The target is a DUF3024 domain-containing protein from Paenibacillus, and the binder is a 74-residue minibinder.

Target sequence: MLDEFTKKRLENILQAYIEKKIPKHLNNQIRMVYKFRGNNVTLIEEREPYMGTEWTQYDIAQFRLESNVWKVYWRDSRDKWHWVDYIDPDSNFEKQLQLVDQDNTGVFWG

Starting binder: MRPPRERLTYLLPVERDGEPEEVVVRFRILRRADGSALVLPEIRFADGTWRLADDPDDAGVDAVTAAVRERVRQ

Co-folded model of the target and the binder:
């Protein structure tokens, strides 16, 4: 399961990724955070309020640790998670994150 | 299941420090509930990551972004 050392390592990876992906001057339009839950890490994009004061949250990707490998999931417009079957499960979290960033099919960042 | 979306990628010629250079750009279109859209250019960096453009001074990227915004509005 996710021990404290592993969680800290993932936080460092994700913080570095987020810092590079979103320039500081765009913080009033778009932000990115992550949440841990059990063996899952969810990457979340927050978008500026459009009709009020609340930022809207969009789950970009979820990385699930199952049998010592990370499986990557995307969330559809009806809030259902789908395993991304063209991304092979892999123990290398950085590799899985890079594949989410590339998003060759457009399911994550669209 | 949603059909796959094709990514539109542009190779934009720019000039940096007097040398010609190509910048690889892709666009994210973030639609709002009122029907308007936020169009965000992403630049591909040497490490292979896509990062949101951080450039009020990149006229080439701004011009293509404006054209994309007009197309998306329709």
């Amino acid at each position: 399961m996710l021990d404290e050392f592993t969680k800290k390592r993932l936080e460092n990876i994700l913080q570095a990724y987020i810092e590079k992906k979103i320039p500081k001057h765009l913080n009033n339009q778009i932000r990115m955070v992550y949440k841990f839950r059990g063996n899952n890490v969810t990457l979340i994009e927050e978008r500026e309020p459009y009709m009020g004061t609340e930022w809207t949250q969009y789950d970009i990707a979820q990385f699930r640790l199952e049998s010592n490998v990370w499986k990557v999931y995307w969330r559809d417009s009806r809030d259902k998670w789908h395993w991304v079957d063209y991304i092979d499960p892999d123990s290398n979290f950085e590799k899985q994150l890079q594949l989410v960033d590339q998003d060759n099919t457009g399911v994550f960042w669209g | 299941m949603r059909p796959p979306r094709e990514r539109l990628t542009y190779l934009l010629p720019v000039e940096r420090d007097g040398e010609p250079e190509e910048v690889v750009v892709r666009f994210r279109i973030l639609r709002r509930a009122d029907g308007s859209a936020l169009v965000l250019p992403e630049i591909r960096f040497a490490d292979g990551t896509w990062r949101l453009a951080d450039d009020p001074d990149d006229a080439g990227v701004d011009a293509v972004t404006a054209a994309v915004r007009e197309r998306v509005r329709q």

The site mixes charged side chains, exposed backbone and a nonpolar patch. At the start, binder R7, R28 and E42 form salt bridges with target D103, E45 and K21, respectively, while binder L52 rests against target I22, P23, L26 and I30. All structures and effects here come from comparing computed models, and none is measured.

## Mutant 1: E15R

Under E15R, predicted binding to the target is better. The substitution reverses a charge on the binder's first strand, but neither side chain makes steady contact with the target, so the contacts do not explain the gain. E15R enters the baseline, the best design so far.

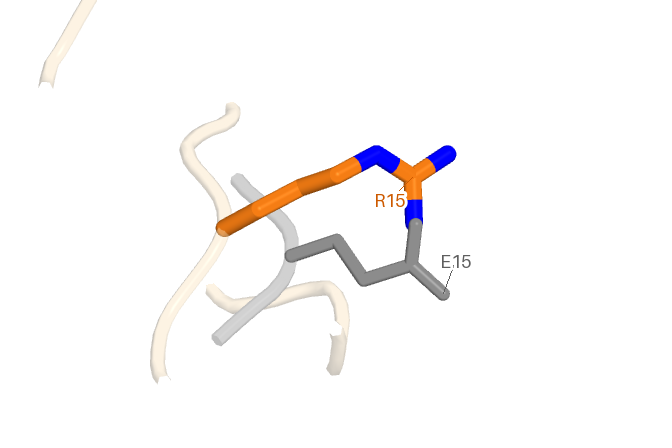
E15R, with the old side chain gray and the new one orange; target residues, blue in close-ups, are too distant to appear here. Dashes in these pictures mark polar contacts in a single prediction; some don't hold up in repeat predictions, and the text doesn't count them.

## Mutant 2: D54L

Should the binder carry D54L, its predicted affinity holds about steady. The loop aspartate lies against target P23 and H25 and hydrogen-bonds to H25, whereas leucine meets target L26 and Q29. The trade appears roughly even, and the baseline keeps D54.

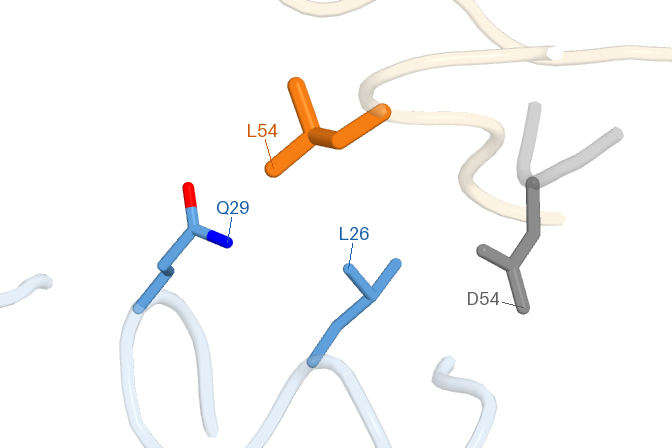
D54L beside target L26 and Q29, with the old binder laid onto the new pose.

## Mutant 3: L52P

The sequence containing L52P is predicted to bind more tightly. On the fourth strand, leucine touches target I22, P23 and L26 and shares a backbone hydrogen bond with K21. Proline, which has no amide hydrogen, loses that bond and sits against K21 and P23.

Elsewhere, binder P3 gains target Y58 and binder R5 bonds to the backbone of target R75 and F108, while some contacts with target Y50 and G110 disappear. The benefit may come from this closer engagement of the binder's N-terminal loop. L52P joins the baseline.

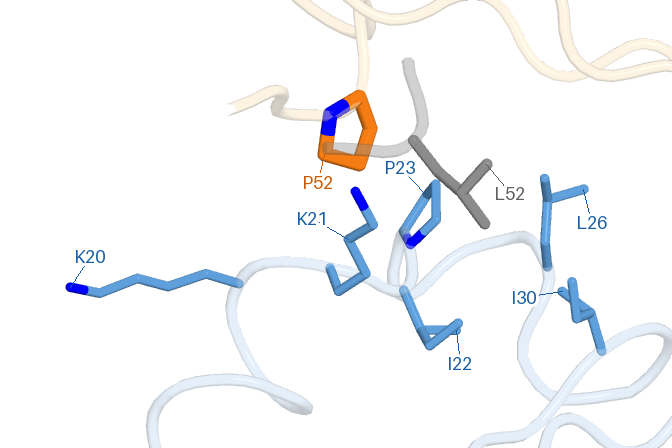
L52P among target K20, K21, I22, P23, L26 and I30.

## Mutant 4: E6Q/R28Y/A33F

Under E6Q/R28Y/A33F, modelled binding is far worse, and the binder cannot be placed reliably. In the baseline, binder E6 only grazes target G110, and binder A33 rests on target Y50. Binder R28 pairs with target E45 and contacts W109 and G110. Losing that arginine is a plausible cause, but this mutant cannot separate the substitutions. None is kept.

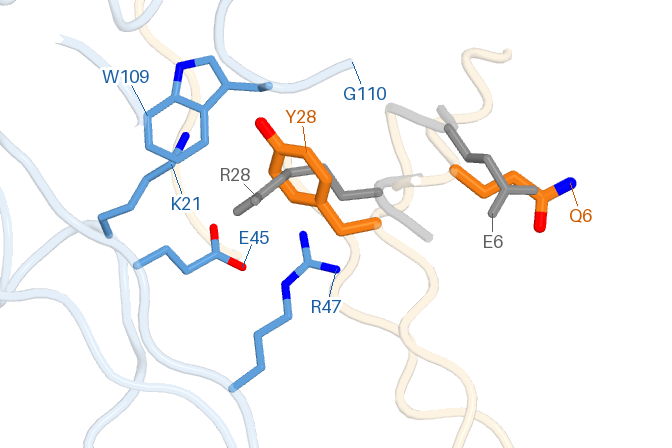
R28Y and E6Q with target K21, E45, R47, W109 and G110.

## Mutant 5: R2S

Should the binder carry R2S, its affinity is expected to fall. The loop arginine lies against target Y58 and hydrogen-bonds to the backbone of D59. Serine merely brushes target D76 and is probably too short to replace those contacts. R2 stays.

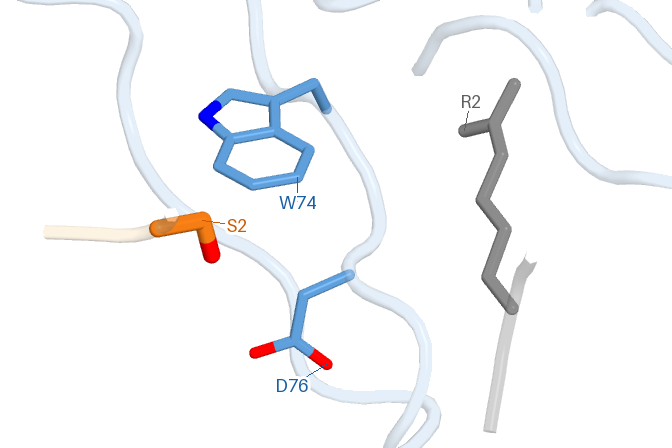
R2S near target W74 and D76, with the old binder superimposed on the new pose.

## Mutant 6: Y10M/E19R/A33P

The sequence containing Y10M/E19R/A33P binds more tightly in the prediction. Binder strand positions 10 and 19 have no lasting target contact before or after. Loop position 33 touches target Y50 as either residue, and binder L40 loses target P23. Proline might stiffen the loop, but the contacts offer no clear explanation and no single substitution can take the credit. All three enter the baseline.

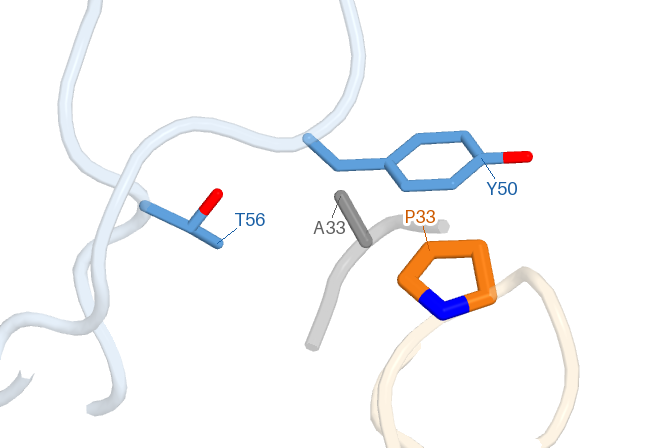
A33P with target Y50 and T56.

## Mutant 7: R32Y

Under R32Y, computed binding is much worse. This second-strand arginine hydrogen-bonds to target Q29 and forms a salt bridge with E48, while tyrosine finds no steady partner. Contacts around the target's C-terminus also shift. A long, positive side chain seems to suit this spot, and the baseline retains R32.

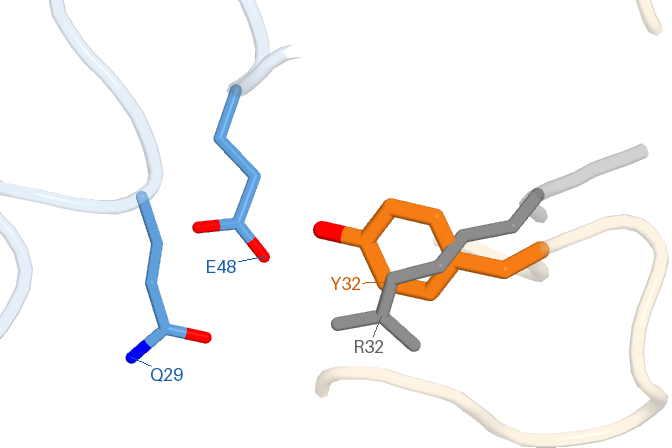
R32Y with target Q29 and E48.

## Mutant 8: R26Y

Should the binder carry R26Y, its predicted affinity falls sharply. From the second strand, arginine hydrogen-bonds to the backbone of target Q102, which tyrosine hardly reaches. Binder R5 also loses its packing against target V107, and binder R28 its bond to target G110. Removing a like charge near target K21 apparently does not make up for these losses. R26 stays.

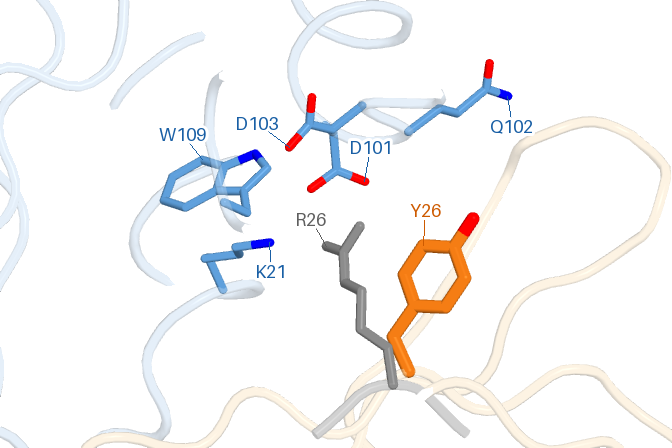
R26Y with target K21, D101, Q102, D103 and W109.

## Mutant 9: R28E

The sequence containing R28E is predicted to bind far more loosely, and no dependable pose emerges. The second-strand arginine forms a salt bridge with target E45, lies against W109 and G110, and bonds to the G110 backbone. Glutamate probably repels E45, and nearby target R47 does not appear to compensate. This fits mutant 4, which also removes the arginine. The baseline keeps R28.

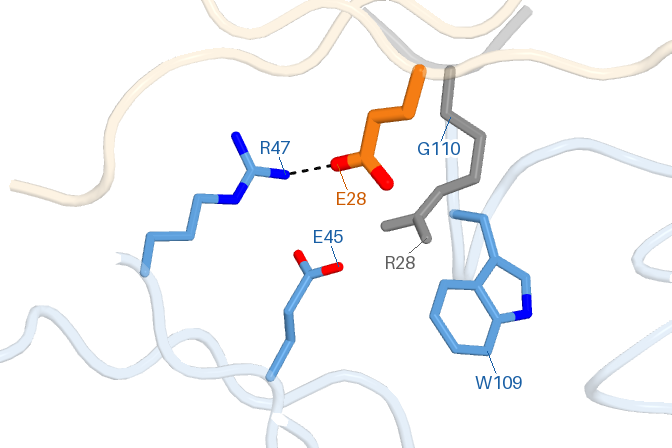
R28E with target E45, R47, W109 and G110.

## Mutant 10: R5E

Under R5E, predicted binding is far worse. The loop arginine runs along target V107 to G110 and hydrogen-bonds to the backbone of R75, V107 and F108. Glutamate instead forms a salt bridge with target R47, close to the like charge of E45. Its carboxylate cannot donate hydrogen bonds to backbone carbonyls, which likely costs more than the new bridge returns. R5 remains.

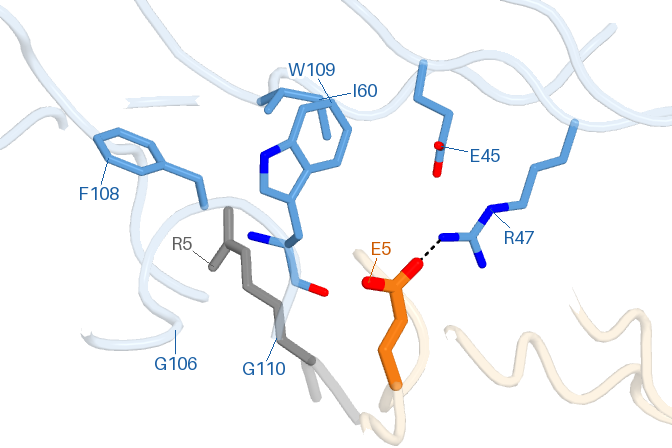
R5E with target E45, R47, F108, W109 and G110.

## Mutant 11: E42V

Should the binder carry E42V, its affinity is expected to drop steeply, and its placement becomes uncertain. The third-strand glutamate forms a salt bridge with target K21, which valine cannot do. Its charge may also help binder R26 sit near that lysine. E42 is retained.

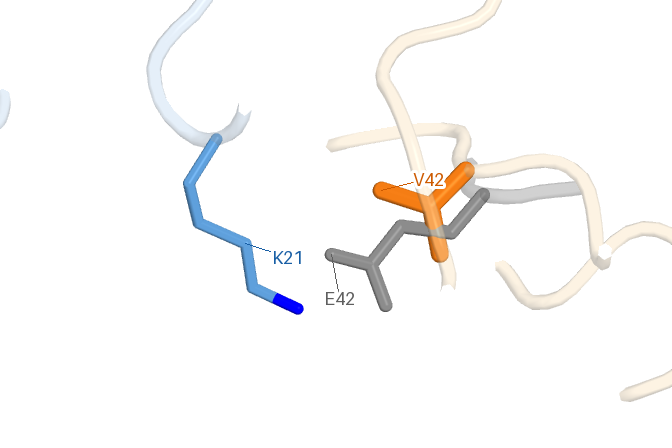
E42V with target K21.

## Mutant 12: R7Q

The sequence containing R7Q is modelled as binding more loosely. The first-strand arginine bonds to the backbone of target D103 and W109 and forms a salt bridge with D103. Glutamine still hydrogen-bonds to both residues but has no charge, which may explain why it is only a partial replacement. R7 stays.

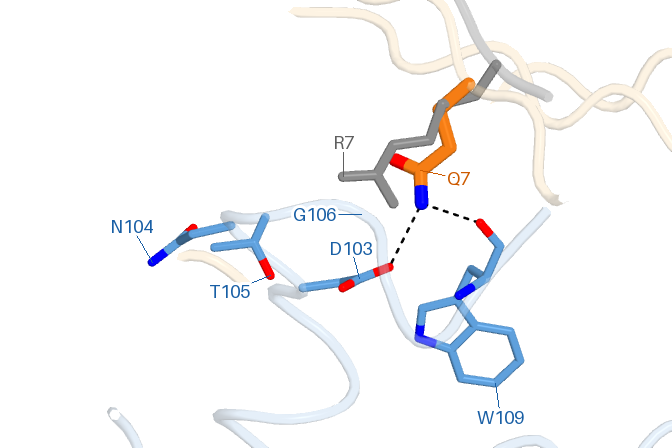
R7Q with target D103, N104, T105, G106 and W109.

## Mutant 13: P33I

Under P33I, computed binding is much worse. Proline rests on target Y50, whereas isoleucine meets P49. New bonds form elsewhere, but binder R7 and R28 lose theirs to the backbone of target W109 and G110, respectively. The bulkier, branched side chain may shift how the binder sits. The baseline keeps P33.

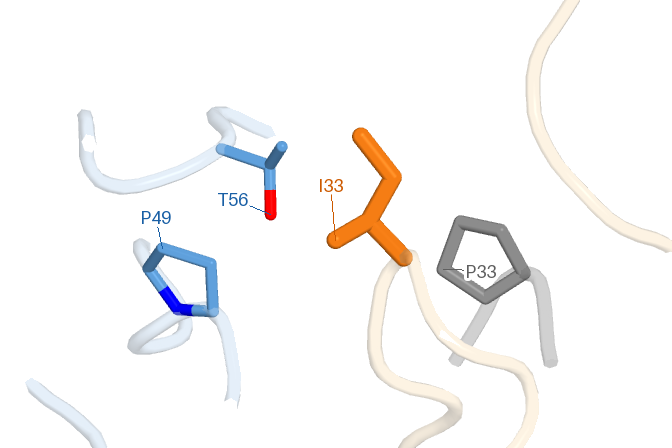
P33I near target P49 and T56, with the old binder laid onto the new pose.

## Mutant 14: L30I

Should the binder carry L30I, its predicted affinity falls sharply. Both side chains touch target R47 from the second strand, and binder L38 and L40 even gain packing, so the contacts do not account for the drop. Branching closer to the backbone may fit poorly here. L30 remains.

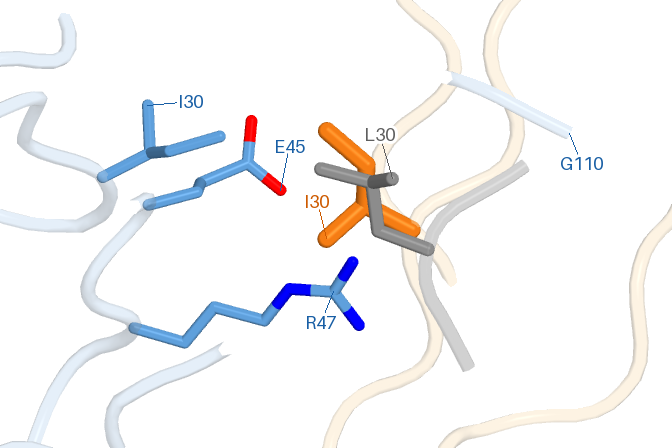
Binder L30I with target I30, E45, R47 and G110.

## Mutant 15: F45Q

The sequence containing F45Q is predicted to bind more tightly. Neither residue at this third-strand position holds a steady target contact. Binder R7 exchanges a backbone bond at target D103 for one at G106, and binder R51 leaves the similarly charged target K20. Any benefit is probably indirect. F45Q joins the baseline.

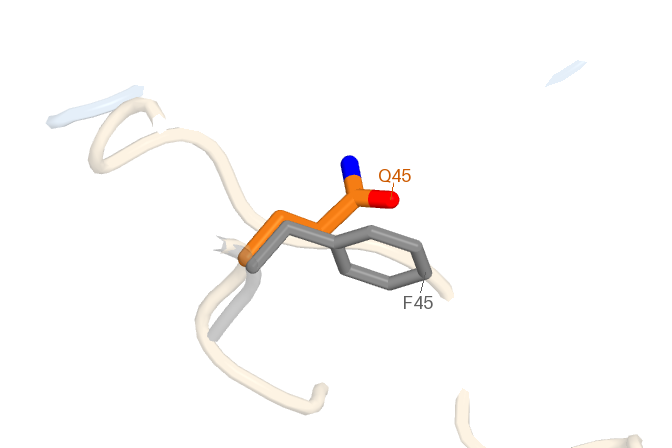
F45Q, with no target residue near enough to draw.

## Mutant 16: R2L/P33A/T49G

Under R2L/P33A/T49G, modelled binding is far worse. Binder position 2 loses target Y58, D59 and S77, and position 33 loses target Y50. On the fourth strand, T49 rests against target Q98 and D101, while glycine only skims D101 and Q102. Binder P3 and R5 also shed contacts. Mutant 5 suggests that removing R2 contributes, but each substitution's share is unknown. None is carried forward.

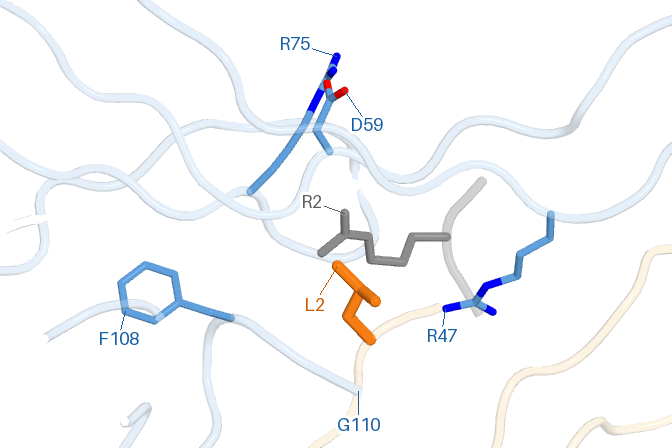
R2L with target R47, D59, R75, F108 and G110, with the old binder superimposed on the new pose.

## The resulting design

The best design is mutant 15, which carries Y10M/E15R/E19R/A33P/F45Q/L52P. It is predicted to bind far better than the start, with a confidently modelled interface.

Final binder: MRPPRERLTMLLPVRRDGRPEEVVVRFRILRRPDGSALVLPEIRQADGTWRPADDPDDAGVDAVTAAVRERVRQ

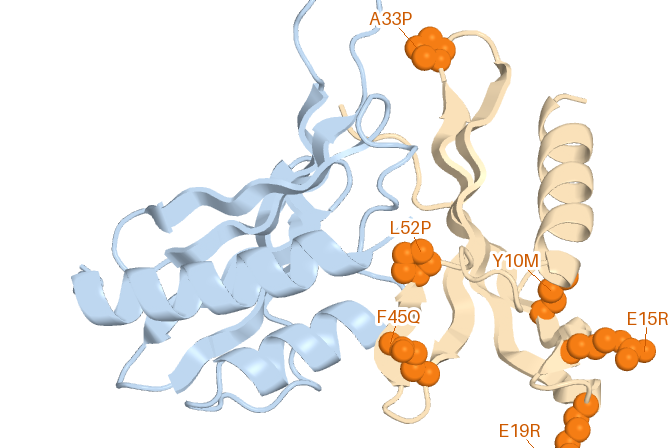
The final complex, with the target pale blue, the binder pale orange and the side chains that differ from the start as orange spheres.

## What this target wants

The predictions favor binder arginines that reach the target's acidic side chains and exposed backbone. R5, R7 and R28 hold the target's C-terminal stretch, R28 and R32 pair with target E45 and E48, and R2 engages target Y58 and D59. Arginine is also preferred to tyrosine at binder position 26, although its backbone bond is absent from the final model. Target K21 calls for an acidic partner at binder position 42.

For packing, the models favor binder L30 against target R47, P33 against target Y50, and P52 against target K21 and P23. Binder R15 and Q45 help without steady contact. The changes to avoid, on these predictions, are neutralizing or reversing the charges at binder positions 2, 5, 7, 26, 28, 32 and 42, and placing isoleucine at position 30 or 33.